# Mutating a minibinder against a Glaciimonas DUF6285 protein

The target was a DUF6285 domain-containing protein from Glaciimonas.

Target sequence: MHKQVDGKELLKTAREALLQHLLPALPETLRYEARMIANAMLIASRELTLAAQTEQLELATLRQLLGDTSAVDNTGLVSEEIIKLRRSLSIAIRDGEFDAAGAQQKALFAALTEITRRQLAISNPRAIPSV

Starting binder: DEPRAVFERFLRSVAAAARGPDRPEEAEAEAERILRETPDPASLLRALVRVIERFFGEDGLEEFLAVIALTSAGARLLALRARR

Modelled complex:
């Protein structure tokens, strides 16, 4: 197995180059955008650091909510299974399958809150206690 | 902390993210209409999903329930792309 370049390290290197070498050479009118790009690189690096844990927790949450009948098929990535389950859940909500008050609806609202909270830990950790 | 209040915030965030140069207020006007007409949280959530489908298509449905309208990273990247 040959050595692979870690995407987290690539993002860190690119962000450092942007801030150290490119930002000072930019016109003032572009510096805000450069800082926003650097911040996006930082968020992406957090995603790569936290993704496996976050994906496993979201996968478990979605499966519990949808009744956990999917075989764990290791032909695809966990991220692809999550996308499939998100789509299935969105369709079920759209079709009114969670409209009746009760335990299933409460579980849906709790699951949406928890999934959102975990995503905020990647993108905006300061917002977690408010949501 | 009420579920309706949470989904109201989601709907407003999604509507703000859907703003574009060609449709600056269309999604926000639709969101305010939905908020006036939809008293219960389950119906509001269903309406939110339909707004996402309308303005972001199937890609939006795949991301909706997790975060796409609520992530600051996604909103900032969309804003950067809009300025090209």
């Amino acid at each position: 197995m040959h050595k692979q370049v870690d995407g987290k390290e690539l993002l860190k290197t690119a962000r450092e180059a942007l801030l150290q070498h490119l930002l000072p050479a930019l016109p003032e009118t572009l510096r805000y955008e450069a800082r926003m790009i650097a911040n996006a690189m930082l968020i992406a690096s957090r995603e790569l650091t936290l993704a496996a844990q976050t994906e496993q927790l979201e996968l478990a949450t979605l499966r519990q909510l949808l009744g956990d009948t999917s075989a764990v098929d290791n032909t695809g990535l966990v991220s692809e299974e999550i996308i499939k389950l998100r789509r299935s859940l969105s369709i079920a909500i759209r079709d009114g399958e969670f409209d009746a008050a009760g335990a299933q609806q409460k579980a849906l609202f709790a699951a949406l809150t928890e999934i959102t909270r975990r995503q905020l830990a990647i993108s905006n950790p300061r917002a977690i206690p408010s949501v | 902390d009420e579920p309706r209040a949470v989904f109201e915030r989601f709907l407003r965030s999604v509507a703000a993210a859907a703003r574009g140069p060609d449709r600056p207020e269309e999604a926000e006007a639709e969101a305010e209409r939905i908020l006036r007409e939809t008293p219960d949280p389950a119906s509001l959530l269903r309406a939110l999903v339909r707004v996402i489908e309308r303005f972001f298509g199937e890609d939006g449905l795949e991301e909706f329930l997790a975060v796409i309208a609520l992530t600051s990273a996604g909103a900032r990247l969309l804003a950067l792309r809009a300025r090209r």

All structures and binding changes described here were predicted by computation, and none was observed experimentally.

Round 1. The binder received F10Q in helix 1 and the loop mutations A66S and V67L. F10 had grazed target T116, A66 had grazed target R86 and Q119, and V67 had no steady contact. Predicted affinity turned out higher, and this became the running best. The new side chains added no contacts, so any benefit may have been indirect: binder L45 gained target F109, F64 gained L112, and L65 traded L89 and L112 for I115.

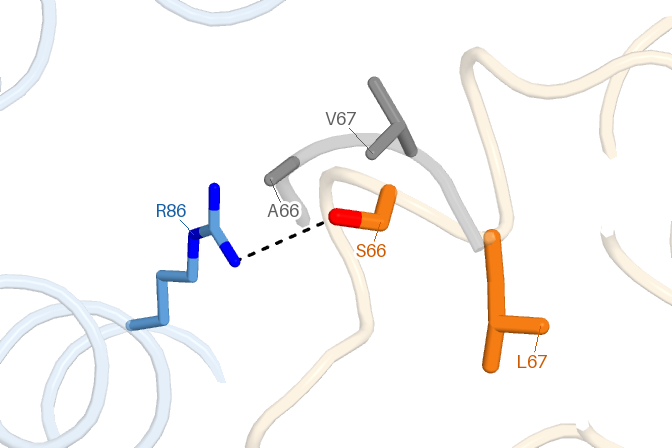
A66S and V67L near target R86, with old side chains gray (overlaid on the new pose), new ones orange and target residues blue. Each close-up shows one of several predicted models, with close polar atoms joined by dashes; a bond that most other predictions lack is treated as absent in the text.

Round 2. Next came R50T in helix 3, with S72A and R76N in helix 5. R50 had leaned on target R94, R76 had brushed target M36, and S72 was free. Binding was expected to decrease relative to the running best. N76 hydrogen-bonded to M36's backbone, but the shorter T50 hardly reached R94 and binder L61 stopped packing on target S90, losses that perhaps outweighed the gain.

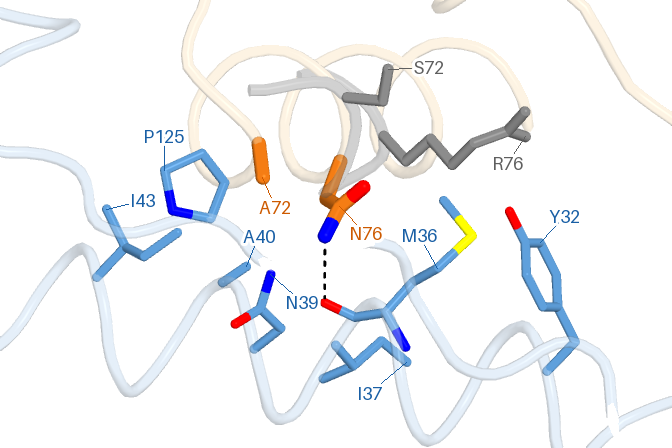
R76N and S72A near target M36, N39 and I43.

Round 3. E58Q removed a loop charge that had paired with target R87. I68H and A73V replaced residues that lightly touched target T116 and A40, respectively. The model flagged this variant as probably looser. H68 packed against target L112 and I115, but the pose shifted, and neutral Q58 could not keep the salt bridge, a possible cost.

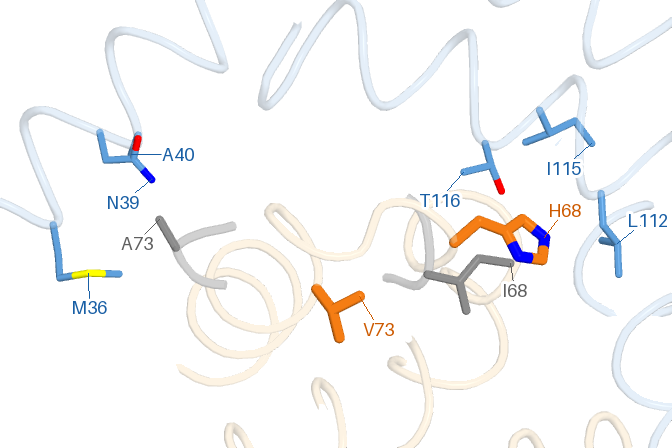
I68H and A73V with target A40, L112, I115 and T116.

Round 4. V49W, S66E and L77V were tried together. V49 had sat against target S90 and I93, S66 near target R86, and L77 on target A40. Predicted affinity came out far lower. No reliable pose emerged, so it is only a guess that tryptophan was too bulky for valine's place.

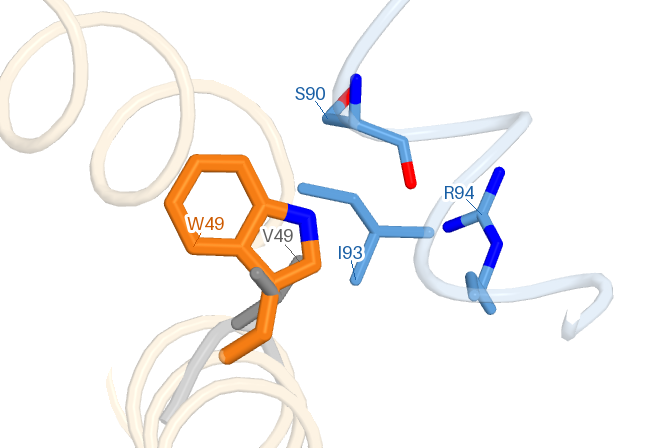
V49W beside target S90, I93 and R94.

Round 5. R9I and P24A changed residues with no steady target contact, while A42M lengthened a helix 3 residue that skimmed target F98, D99, Q105 and F109. Binding was expected to increase greatly, and all three were carried forward. M42 packed against those residues and L108, and I9 against target L120 and P129. Binder V6 and Q10 also settled onto target T116. Burying more greasy surface at two sites probably helped, though neither mutation was tested alone.

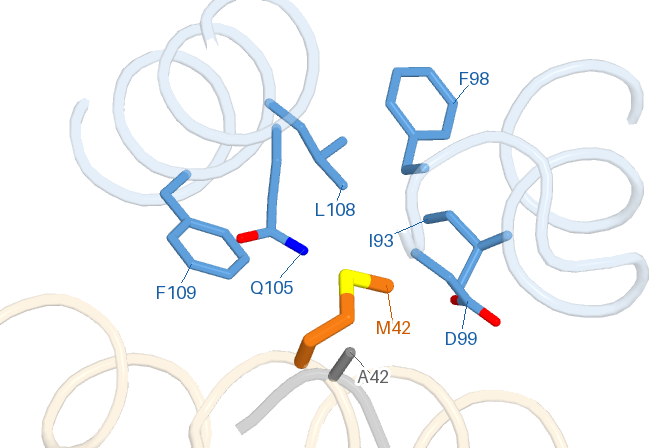
A42M among target F98, D99, Q105, L108 and F109.

Round 6. I9R restored arginine where isoleucine had covered target L120 and P129. A69D and A79R put charges where alanines had touched target Q119 and A40. This was flagged as probably much looser than the running best. All three positions lost contact and the pose moved, consistent with charged groups suiting these spots less well than nonpolar ones.

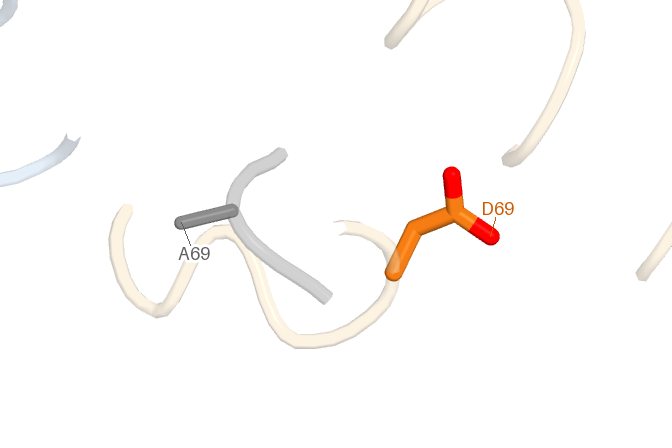
A69D, with the old binder overlaid on the new pose and no target residue close enough to draw.

Round 7. The mutations were L45I, E53K and F64E. L45 had packed on target I93, L108 and L112, E53 had paired with target R94, and loop residue F64 had covered target L89, S90 and I93. Modelled affinity turned out far lower. In a shifted pose, I45 kept its partners, but K53 faced the equally positive R94 and E64 lost contact. Repulsion and lost aromatic packing were both plausible causes.

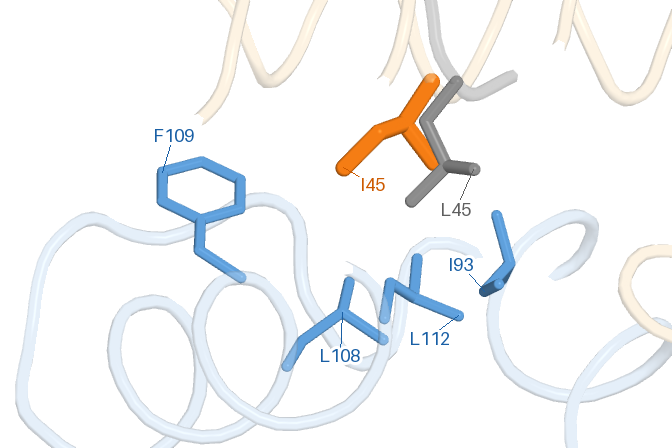
L45I among target I93, L108, F109 and L112.

Round 8. Q10T, L45M and R76K altered, in order, a hydrogen bond to target T116, packing on target I93, L108 and L112, and a salt bridge to target E47. Binding was expected to fall steeply. The complex could not be placed with confidence, leaving no contacts to explain the drop.

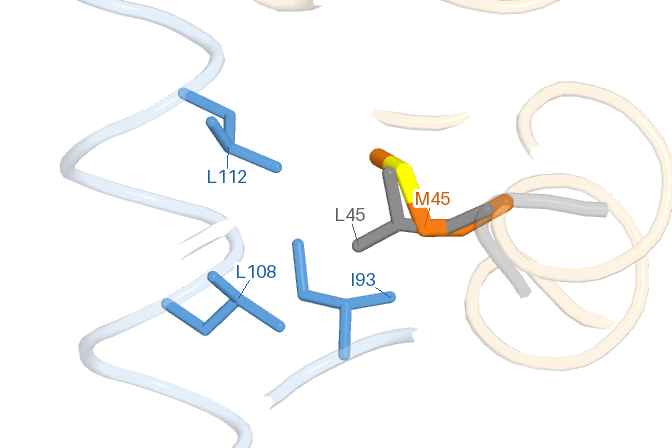
L45M beside target I93, L108 and L112.

Round 9. P41V, L65E and A69R replaced residues resting on target F109, on L112 and I115, and on Q119, respectively. The prediction was for much looser binding. V41 kept F109. E65 paired with target R86 but approached target E58, while R69 paired with target E47 but approached R86. Each salt bridge thus came with a repulsion, and binder F64 lost its hold on target L89, S90 and I93, probably a poor trade.

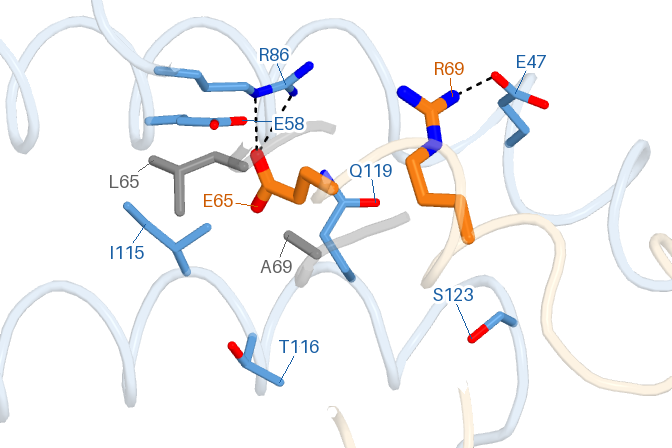
L65E and A69R among target E47, E58, R86, I115 and Q119.

Round 10. The binder received E2K and E58L. E2, in helix 1, had packed on target T113 and paired with R117, while binder E58 by now only grazed target R87. Predicted affinity was far lower. K2 merely brushed target V131, and L58 gained nothing. The lost salt bridge may have loosened helix 1, since binder I9 also left target L120.

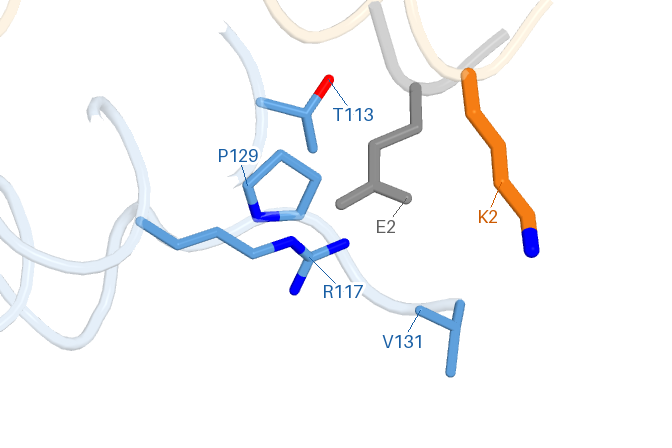
E2K near target T113, R117, P129 and V131.

Round 11. F64T and L65G shrank the loop residues covering target L89, S90, I93, L112 and I115. A75V changed one that skimmed target I43. Binding was expected to decrease. The pose shifted, T64 and V75 had no steady contact, and G65 only grazed target R86. Small side chains apparently could not cover this hydrophobic patch.

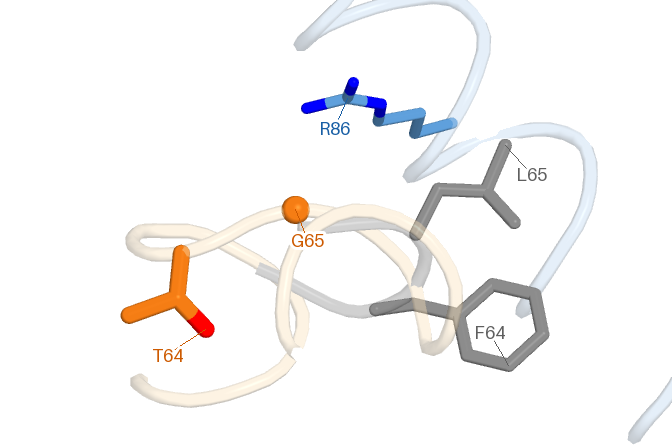
L65G and F64T near target R86, with the old binder overlaid on the new pose.

Round 12. R23D changed a helix 2 residue with no steady contact. L61P changed one in helix 4 that packed on target S90 and made a backbone hydrogen bond to it. The pair was flagged as probably tighter and became the running best. D23 stayed off the target, while P61 lay against target R87 and I91, and binder I68 reached target L120. Proline cannot donate a backbone hydrogen bond, but the new packing may have more than compensated.

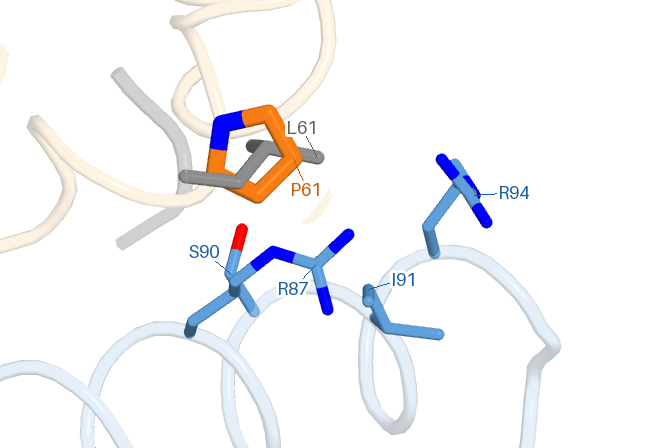
L61P beside target R87, S90, I91 and R94.

Round 13. Next were V6I, R46F and R83I. V6 had nestled against target T113, T116 and P129, R46 had paired with target D99, and R83 had no steady partner. Computed affinity came out far lower, with no dependable pose. Crowding at position 6 or the missing salt bridge could have been responsible.

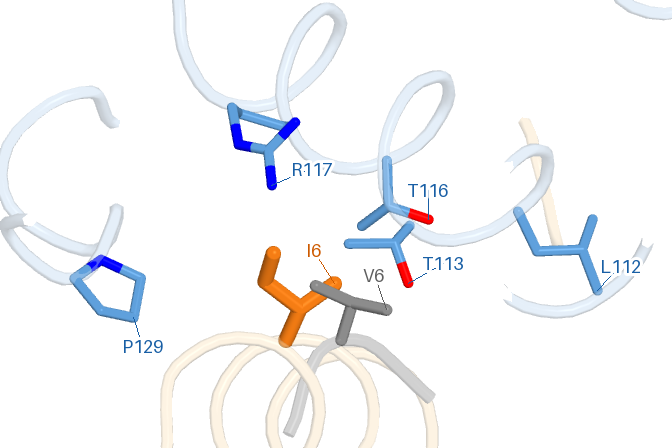
V6I near target T113, T116 and P129.

Round 14. A73P and A75G both fell in helix 5, where A73 touched target N39 and A75 was free. Binding was expected to stay about level, and the running best was kept. P73 moved onto target Y32 and M36, and binder G74 made a backbone hydrogen bond to N39. These contacts brought no clear predicted gain, suggesting a tolerant edge of the interface.

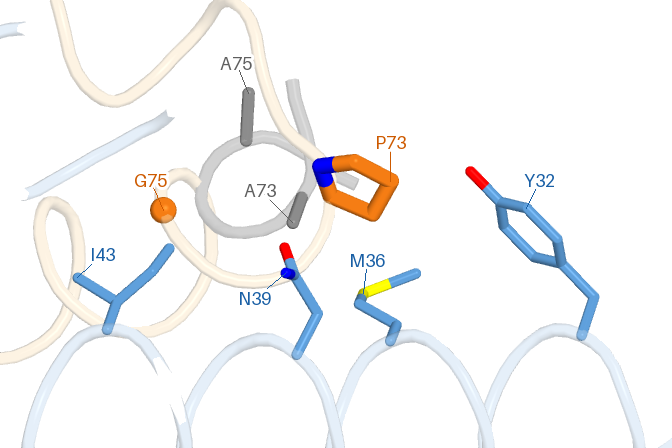
A73P and A75G near target Y32, M36, N39 and I43.

Round 15. R76K and R84L replaced an arginine grazing target M36 and the terminal arginine paired with target E33. The model flagged the variant as probably looser. K76 packed on M36, but L84 found no partner, and binder F64 slipped off target L112. Losing the E33 salt bridge was one plausible cause.

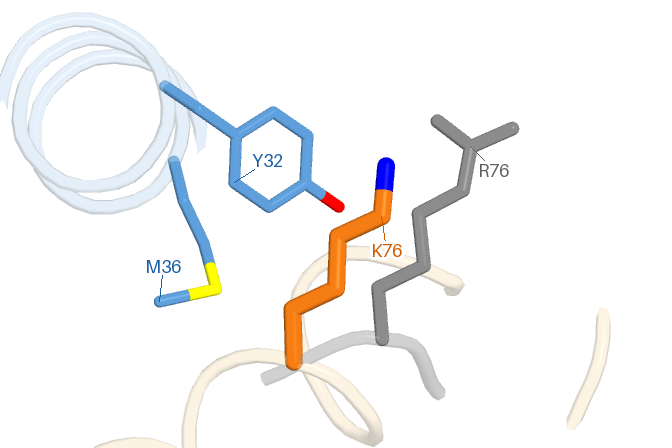
R76K near target Y32 and M36.

Round 16. E2P, E58P and T71Y were combined. Of the old residues, only E2 had steady contacts, with target T113 and R117. Predicted affinity turned out far lower. Y71 reached target L120 and P58 stayed off the target, while P2 barely met T113. As with lysine, the R117 salt bridge was gone, a likely contributor.

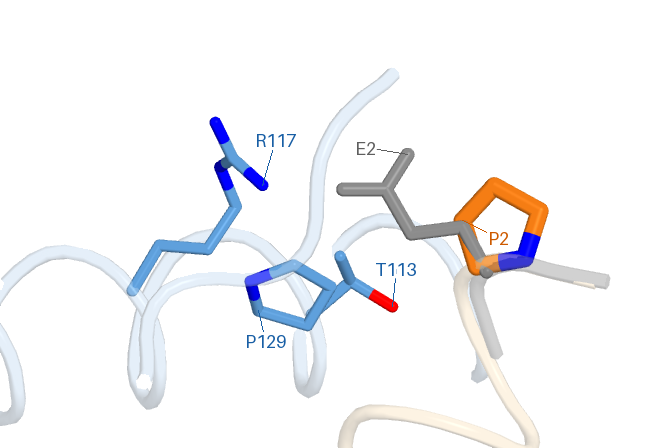
E2P near target T113, R117 and P129.

Round 17. E2P and E58P returned with L44V in helix 3. Again, only E2 had held the target, at T113 and R117. Binding was expected to decrease sharply. None of the new residues made steady contact, and binder Q10 lost its packing on target T116 and hydrogen bond to Q119. This again pointed to E2, although every mutation there came with one at binder position 58.

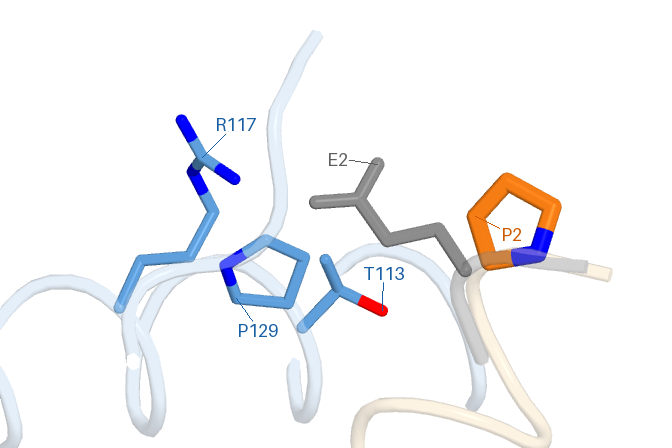
E2P with target T113, R117 and P129.

The overall best was the round 12 design, carrying R9I, F10Q, R23D, P24A, A42M, L61P, A66S and V67L. It had a confidently modelled interface and was predicted to bind far more tightly than the start.

Final binder: DEPRAVFEIQLRSVAAAARGPDDAEEAEAEAERILRETPDPMSLLRALVRVIERFFGEDGPEEFLSLIALTSAGARLLALRARR

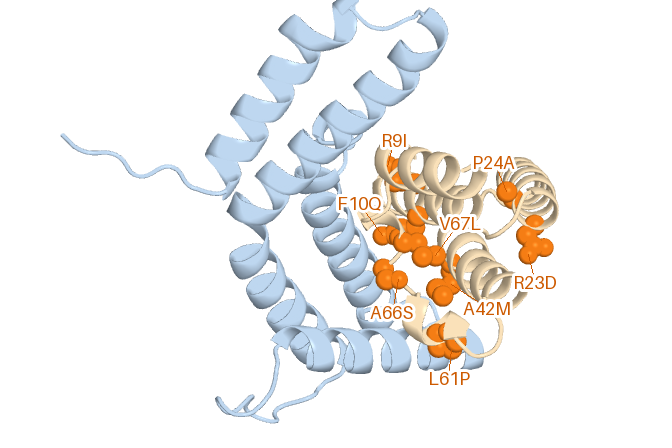
The final complex, with the target pale blue, the binder pale orange and side chains that differ from the start as orange spheres.

The predictions favored hydrophobic cover for target L89, I93, F98, L108, F109, L112 and I115, supplied by binder F7, a long M42, L45 and the large loop residues F64 and L65, with a compact V49 alongside. Along helix 1, they favored nonpolar V6 and I9 near target P129, and polar Q10 hydrogen-bonding to target T116 and Q119. Binder P61 suited target R87 and I91.

Around that core, the model preferred complementary charges: acidic binder E2 and E53 opposite target R117 and R94, and basic binder R46 and R84 opposite target D99 and E33. Because mutations came in groups, these individual roles remain inferences. The predictions argued against breaking those pairs, shrinking or charging positions 64 and 65, and adding salt bridges that bring like charges together.